# Editing an antibody Fv against an arginine-rich site on a LuxR-family regulator

An arginine in a loop between helices marked this site on the target, a LuxR-family regulatory protein from Actinomycetes. More arginines lay along the neighbouring helices, mixed with leucines and aspartates.

Target: MHLVAAGSAMRHPSAARRLIDRYHRAGQPQATAARTRIERLTPRERDVLTLLARGDTNADIAARLGMRESTVKAHASRILATLDVTNRVQATLLARDAGLN

Starting Fv: VH: QVQLQESGPGLVKPSQTLSLTCTVSGGSISDDYGQWSWIRQPPGKGLEWIGVILVILTPKYSPSLKSRVSISWDTSKNQFSLKLSSVTPADTAVYYCARVKDSYKSPAFGYWGQGTMVTVSS VL: QSALTQPPSVSGTPGQSVTISCAGANNDIGDNDNVSWYQQLPGTAPKLMIYKVSKRPSGIPDRFSGSKSGNTASLTISGLQAEDEADYYCASNDDDSVVVFGTGTKLTVL

A model of the two together, with the target as the first chain:
């Protein structure tokens, strides 16, 4: 429901609306780069990344995918290395940029 | 309550493709965490998992059937389907569709269809 | 690939306790809390009795209990009743979402 109607939320000062739209468009090159990096992952690693980016703990991922928690940790470590990021927050932001969420 | 019902032909000739459909009521097949599975049971034998399709994740299939099986879904009909190609009499079984209940946080099949018998014979 | 091994049959008399084992190859059960148990009455679909090793779905009597020790899961049925006569299957997952059922156990109530 658009209670903030297309005109009214977007009736913030005109500069604010343009900044919001520009930020989304500036994310398009980041989205393409993020998707390219994520394509280096195995399909299972992409499934693990998808779940951790949605906020699942390693235990939740293990239960949902039918894995040992140690296996999830190993996948998570390989994901960080493959994506050349240092932590789950950076991996989550990359996944969001790619549209995995 | 979620309910599942299998449908499809009860007799299939060898070398043909077996096609079954599971109709879902009382819930949506588009659930992001829904795990929609096919399981079969040859007469007088045990349960055999065939595969699962998940809306946001990669589908998974039994390694022994992987080359011959696909599972797909049709959200407009709230259905998911099994295709098993190049069937032989060894594929004769009762076929079940099933769903994991998300609140369990475990791949445990809390919902089952009644099953449909498929015979592969000339 | 590696089915979970169950005894082909067990039996008991009304009021007794029986235990059905479910053994994995290698360490398939030991580190894995995703063990479930199913009851299958003749001519019917399986029914989930136990999930996550030891948890009962709503409506399952507490005389059905599950446990795990080492690489073996167990289903224990106490206060055995005639209607418990059925086939029982355990299930678990490998490390890649592949579900593996046990070989099945026929429970006979004498």
């Amino acid at each position: 429901m658009h209670l903030v109607a297309a005109g009214s939320a977007m009736r913030h000062p005109s500069a604010a609306r343009r900044l919001i739209d520009r930020y989304h468009r500036a994310g398009q090159p980041q989205a393409t780069a993020a998707r390219t990096r994520i394509e280096r992952l195995t399909p299972r690693e992409r499934d693990v990344l998808t779940l951790l980016a949605r906020g699942d703990t390693n235990a939740d991922i293990a239960a949902r995918l039918g894995m040992r928690e140690s296996t999830v940790k190993a996948h998570a470590s390989r994901i960080l290395a493959t994506l050349d990021v240092t932590n789950r927050v950076q991996a989550t932001l990359l996944a969001r940029d790619a549209g995995l969420n | 309550q979620v309910q599942l019902q299998e449908s499809g032909p009860g007799l299939v000739k060898p070398s043909q493709t077996l096609s079954l459909t599971c109709t879902v009521s009382g819930g949506s097949i588009s659930d992001d965490y829904g795990q929609w599975s096919w399981i079969r049971q040859p007469p007088g034998k045990g349960l055999e998992w065939i595969g699962v399709i998940l809306v946001i994740l990669t589908p998974k299939y039994s390694p022994s059937l992987k080359s011959r099986v696909s599972i797909s879904w049709d959200t407009s009909k709230n259905q998911f389907s099994l295709k098993l190609s190049s069937v032989t009499p060894a594929d004769t079984a009762v076929y079940y569709c099933a769903r994991v209940k998300d609140s369990y946080k475990s791949p445990a099949f809390g919902y089952w269809g009644q099953g449909t018998m498929v015979t592969v014979s000339s | 690939q590696s089915a979970l091994t169950q005894p082909p049959s067990v039996s008991g008399t009304p009021g007794q306790s029986v235990t059905i084992s479910c053994a994995g190859a290698n360490n398939d059960i030991g580190d894995n809390d995703n063990v479930s148990w199913y009851q299958q009455l003749p001519g019917t679909a399986p029914k989930l009795m136990i999930y996550k090793v030891s948890k009962r779905p709503s409506g399952i009597p507490d005389r059905f209990s599950g446990s795990k020790s080492g690489n073996t899961a167990s289903l224990t049925i106490s206060g055995l009743q005639a209607e418990d006569e059925a086939d029982y299957y355990c299930a678990s997952n490998d490390d890649d979402s592949v579900v593996v059922f046990g070989t099945g156990t026929k429970l006979t109530v004498l």

All structures and effects on binding here came from computation, not from experiments. Numbering is sequential along each chain.

At the start, heavy-chain D32 and Y33 engaged target R54, while heavy-chain L57 and T58 met the helix carrying target D47. Light-chain aspartates paired with target R44 and the loop arginine, R68. Each design was compared with its parent, the best design up to that point.

## Heavy-chain Y33E

Once heavy-chain Y33E was introduced, the predicted interaction stayed about the same, so the parent was kept. The CDR-H1 tyrosine had rested against target L51 and R64 and hydrogen-bonded to R54. Glutamate retained only the R64 contact, and light-chain D96 lost its salt bridge to target R44. Negative charge near the arginines may have offset these losses.

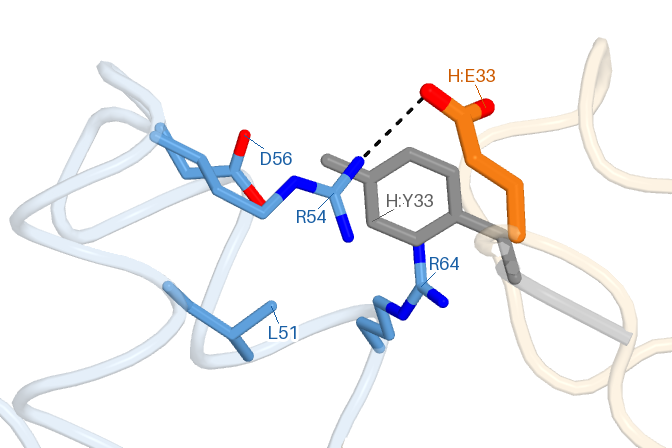
Heavy-chain Y33E, with the old side chain gray, the new one orange, and target L51, R54, D56 and R64 blue. Each close-up shows one of several predicted models, with close polar atoms joined by dashes; some don't hold up in repeat predictions, and the text doesn't count them.

## Heavy-chain S30N

Heavy-chain S30N made for an essentially unchanged binder in the model and was not kept. The pose shifted, but neither side chain at this CDR-H1 position made a steady target contact.

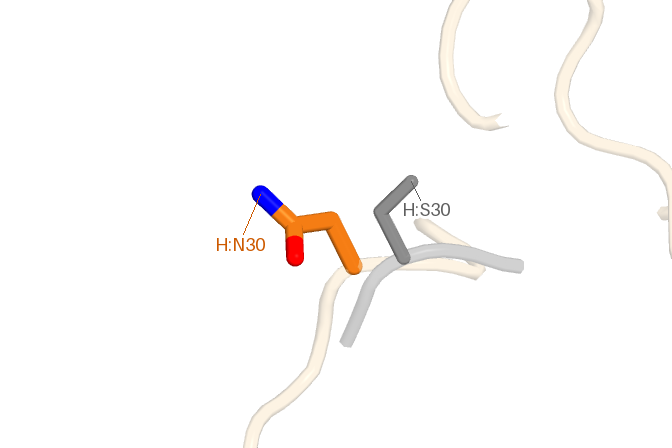
Heavy-chain S30N, with no target residue near enough to draw.

## Light-chain D31E/V35L

Light-chain D31E/V35L improved predicted affinity and became the parent. In CDR-L1, glutamate preserved the aspartate's salt bridge to target R68 but gave up its packing there. Position 35 had no lasting target contact before or after. These contacts did not explain the gain, and neither edit was tried alone.

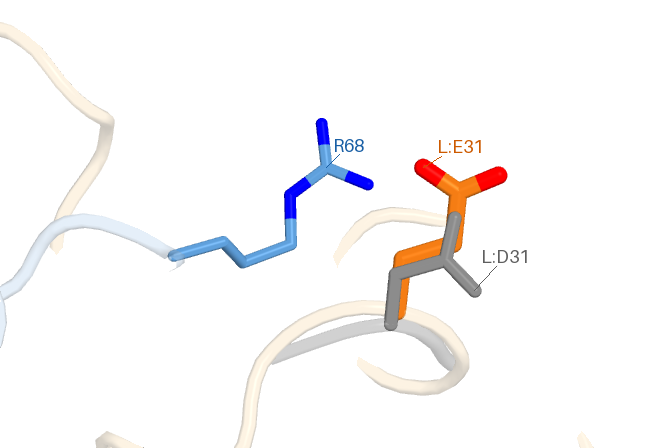
Light-chain D31E beside target R68, with the old binder overlaid on the new pose.

## Heavy-chain L54I/I56V with light-chain D95L/S97G

With heavy-chain L54I/I56V and light-chain D95L/S97G in place, the modelled interaction weakened, and the parent stayed. The pose moved. In CDR-H2, the new isoleucine only grazed target R64 and L65, while the shorter valine lost contact with target T50 and R54.

In CDR-L3, leucine traded hydrogen bonds to target R44 and T71 for packing against R68, and glycine dropped the serine's bond to R44. Those polar losses plausibly hurt, though no single edit could be blamed.

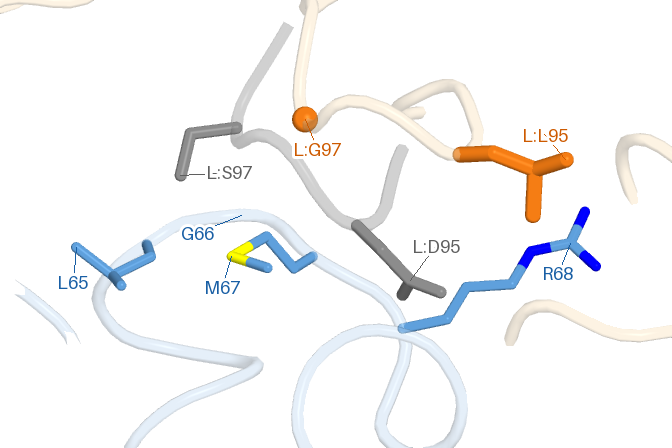
Light-chain D95L/S97G near target L65, G66, M67 and R68, with the old binder overlaid on the new pose.

## Heavy-chain T58A with light-chain S97Y

Heavy-chain T58A with light-chain S97Y made for a far worse predicted binder and was dropped. The threonine had bonded to target D47 through both backbone and side chain, and the serine to target R44. Alanine lacks a hydroxyl and tyrosine needs much more room, but the complex could not be modelled reliably, leaving the cause uncertain.

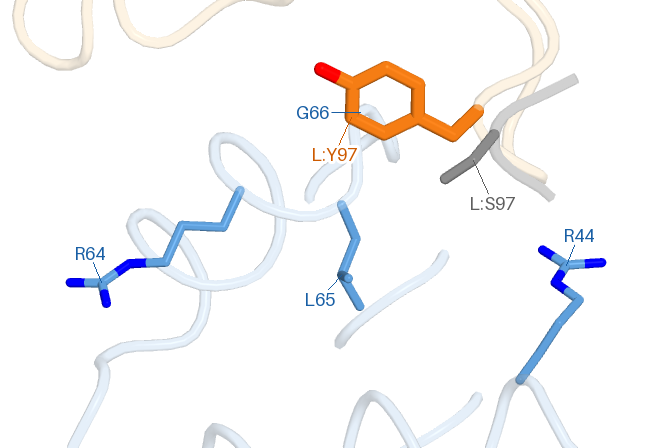
Light-chain S97Y with target R44, R64, L65 and G66.

## Heavy-chain L54F/T58I/P107G with light-chain D94Y

Heavy-chain L54F/T58I/P107G with light-chain D94Y lowered predicted affinity and was set aside. In a shifted pose, heavy-chain I58 lay against target P43 and D47, keeping the backbone bond to D47 but losing the hydroxyl's. Heavy-chain G107 gave up the proline's packing against target G66, and heavy-chain F54 found no steady partner.

Light-chain Y94 skimmed target G66 as the aspartate had, while light-chain D95 lost its bonds to target R44 and T71. Any of these losses could have contributed.

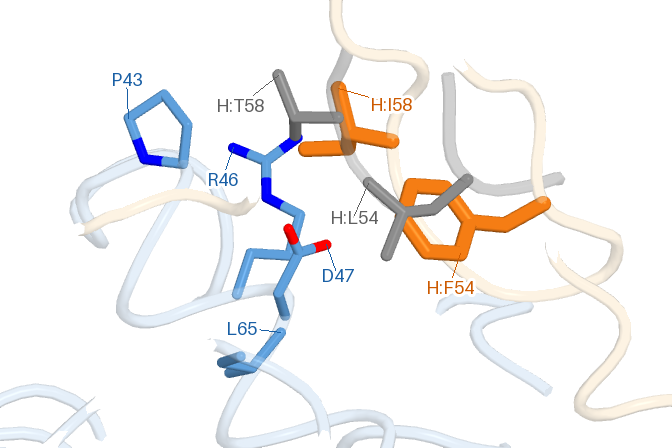
Heavy-chain L54F/T58I with target P43, R46, D47 and L65.

## Heavy-chain Y33L

Once heavy-chain Y33L was introduced, the computed interaction weakened, so tyrosine stayed. Leucine touched target R64 but lost L51 and R54, and light-chain D95 lost its backbone bond to target R44. Glutamate had shed similar contacts without penalty on the earlier parent, so perhaps its charge offered compensation that leucine could not.

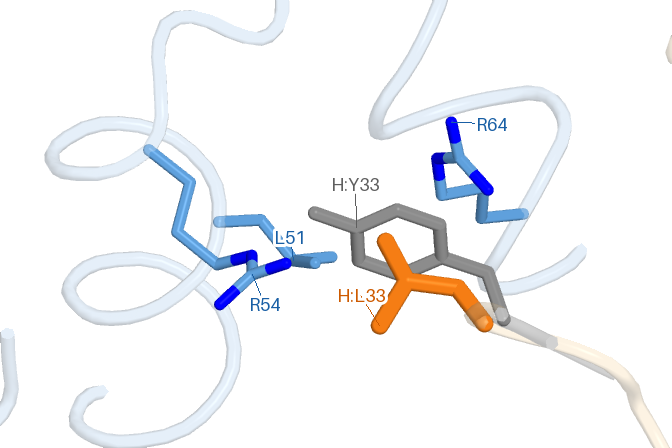
Heavy-chain Y33L with target L51, R54 and R64.

## Heavy-chain Q35G with light-chain N34F

Heavy-chain Q35G with light-chain N34F gave a binder predicted to be about level with the parent, which was retained. The glutamine's and asparagine's hydrogen bonds to the target backbone, at R64 and G66 respectively, disappeared. The phenylalanine instead lay across target R64, L65 and G66.

As the pose moved, heavy-chain Y104 gained packing against target R64, while light-chain E31 lost its salt bridge to target R68. These and other exchanges apparently cancelled out.

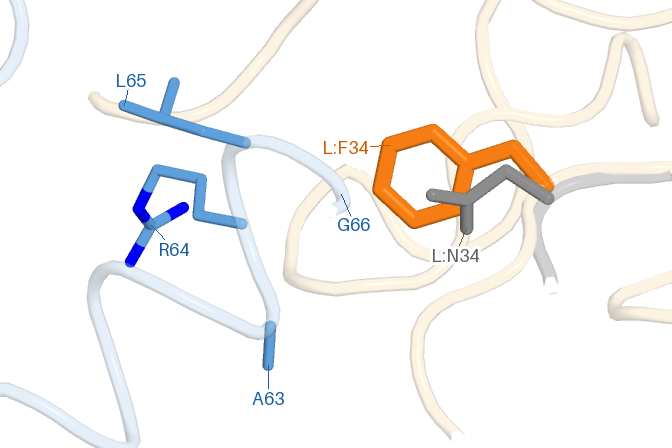
Light-chain N34F near target A63, R64, L65 and G66, with the old binder overlaid on the new pose.

## Heavy-chain S106F with light-chain S97Y

Heavy-chain S106F with light-chain S97Y reduced expected affinity and was not kept. The CDR-H3 phenylalanine merely brushed target A63 through G66. The tyrosine exchanged a hydrogen bond to target R44 for packing against L65, and light-chain D95 lost its bond to target T71. The added aromatic surface seemingly did not repay the lost polar contacts.

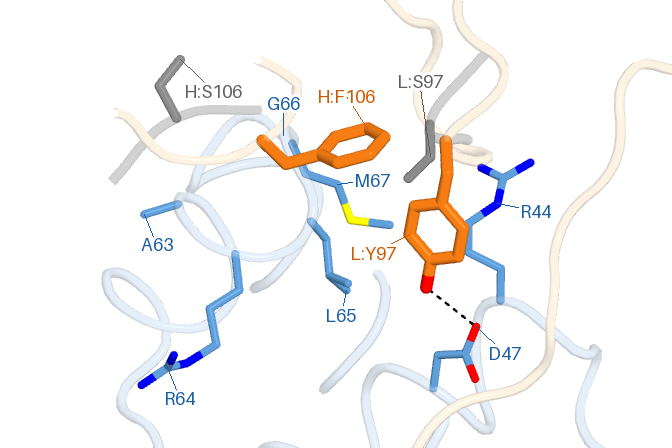
Light-chain S97Y and heavy-chain S106F with target R44, D47 and A63 through M67.

## Heavy-chain S30N/L54F with light-chain K55E/S97T

After heavy-chain S30N/L54F and light-chain K55E/S97T went in, the predicted interaction strengthened, making this the parent. Heavy-chain N30 now hydrogen-bonded to target R18, and heavy-chain F54 settled against target L65. Neither had found those partners in earlier designs, so context evidently mattered.

Light-chain T97 kept a hydroxyl and the bond to target R44, while light-chain E55 in CDR-L2 made no steady contact. This design alone could not apportion the credit.

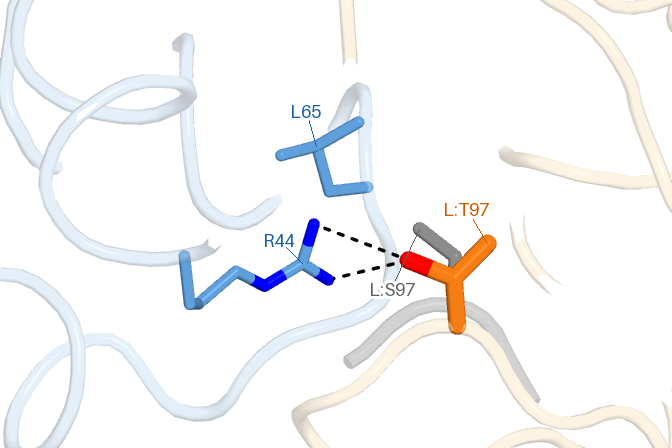
Light-chain S97T near target R44 and L65, with the old binder overlaid on the new pose.

## Heavy-chain F54S

Heavy-chain F54S made for a worse binder in the model, so phenylalanine stayed. The small, polar serine lost the contact with target L65, although heavy-chain T58 gained packing against target D47. As a single edit, this suggested that covering the target leucine with a hydrophobic ring was useful.

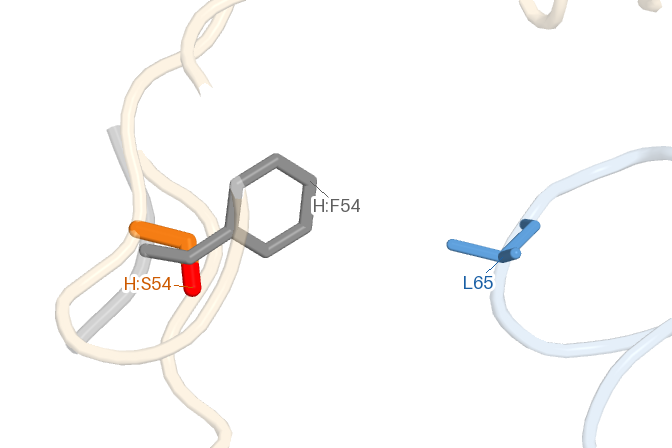
Heavy-chain F54S beside target L65.

## Heavy-chain P107T

Heavy-chain P107T raised predicted affinity and was carried forward. The CDR-H3 proline had sat against target G66, whereas threonine lightly touched target A63 through G66. Removing proline's backbone constraint may have let the loop settle better, but the contacts gave no clear explanation.

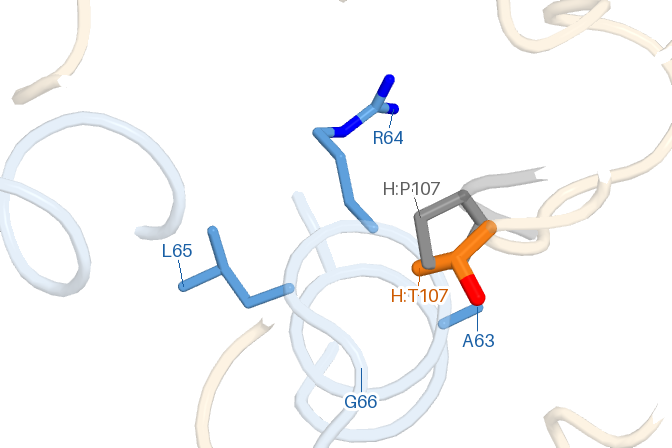
Heavy-chain P107T with target A63, R64, L65 and G66.

## Heavy-chain Q35D/I56D/L57E/K60Y

Once heavy-chain Q35D/I56D/L57E/K60Y was introduced, the modelled interaction weakened sharply, and the parent stood. No trustworthy pose emerged. Previously, the glutamine had bonded to the backbone of target R64, the isoleucine had leaned on R54, and the leucine had covered D47, T50 and L51.

Removing the lysine eliminated a like charge near target R44. However, charging two hydrophobic positions, one beside the target's acidic D47, probably cost much more.

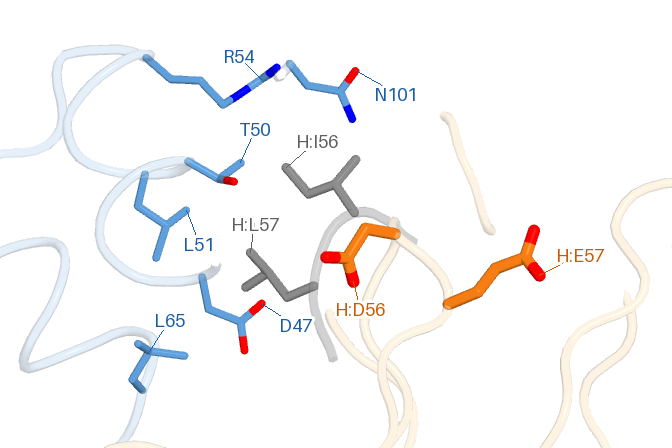
Heavy-chain I56D/L57E overlaid on the parent's pose, with target residues including D47, T50, L51 and R54.

## Heavy-chain V100I

Heavy-chain V100I made for much the same predicted binder and was not adopted. Neither side chain at this CDR-H3 position steadily engaged the target.

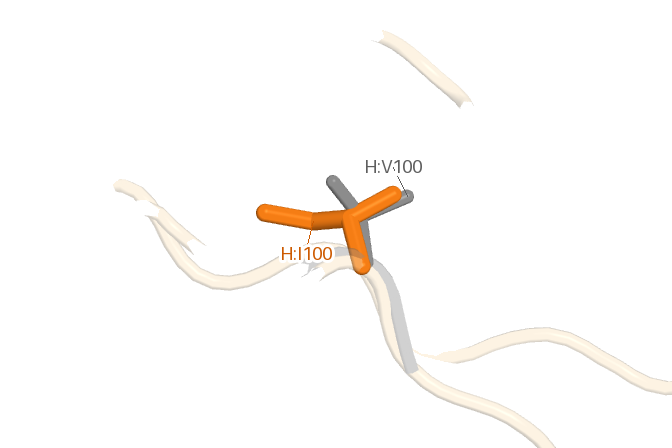
Heavy-chain V100I, with the old binder overlaid on the new pose and no target residue near enough to draw.

## Heavy-chain F54Q with light-chain N34H/D96E/T97R

Heavy-chain F54Q with light-chain N34H/D96E/T97R greatly weakened predicted affinity and was discarded. The pose shifted, and the glutamine swapped packing against target L65 for a bond to the R64 backbone. The histidine bonded to the backbone of target M67.

Light-chain E96 kept the salt bridge to target R44 but lost its backbone pairing with G66. Light-chain R97 still touched target L65 but lost the threonine's bonds to R44 and the L65 and G66 backbone. The new bonds apparently could not replace that close fit.

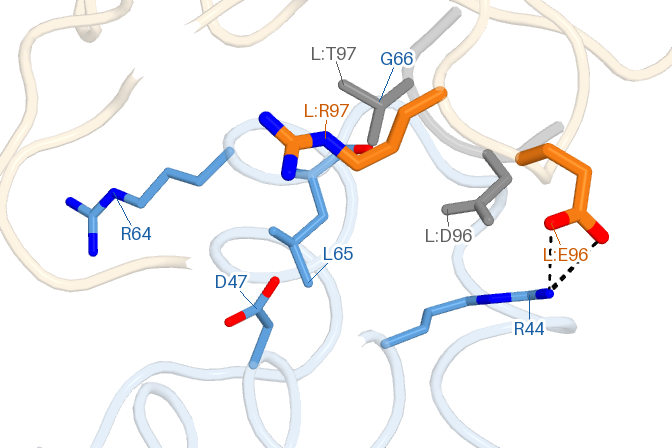
Light-chain D96E/T97R near target R44, D47, R64, L65 and G66, with the old binder overlaid on the new pose.

## The final design and what the target wants

The best design combined heavy-chain S30N/L54F/P107T with light-chain D31E/V35L/K55E/S97T. It was predicted to bind far better than the start, with moderate confidence in its interface.

Final Fv: VH: QVQLQESGPGLVKPSQTLSLTCTVSGGSINDDYGQWSWIRQPPGKGLEWIGVIFVILTPKYSPSLKSRVSISWDTSKNQFSLKLSSVTPADTAVYYCARVKDSYKSTAFGYWGQGTMVTVSS VL: QSALTQPPSVSGTPGQSVTISCAGANNDIGENDNLSWYQQLPGTAPKLMIYKVSERPSGIPDRFSGSKSGNTASLTISGLQAEDEADYYCASNDDDTVVVFGTGTKLTVL

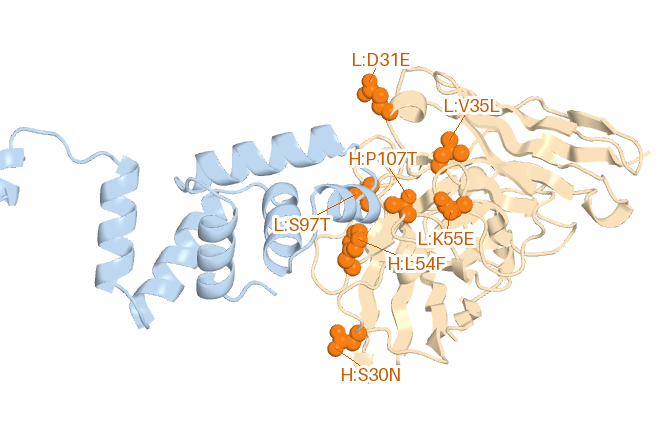
The final complex, with the target pale blue, the binder pale orange and side chains differing from the start as orange spheres.

The predictions favored acidic partners for the target's arginines: heavy-chain D32 for R54, light-chain E31 and D95 for R68, and light-chain D96 for R44. They also favored aromatic or aliphatic cover, with heavy-chain F54 on target L65 and heavy-chain Y33 and L57 around target L51.

Small hydroxyl side chains suited heavy-chain 58, facing target D47, and light-chain 97, facing target R44 and the L65 and G66 backbone. Threonine was also preferred over proline at heavy-chain 107.

The clearest things to avoid were leucine at heavy-chain 33 and serine at heavy-chain 54. On the weaker evidence of combined edits, the predictions also disfavored bulky residues at light-chain 97, loss of the heavy-chain 58 hydroxyl, and acids at heavy-chain 56 and 57.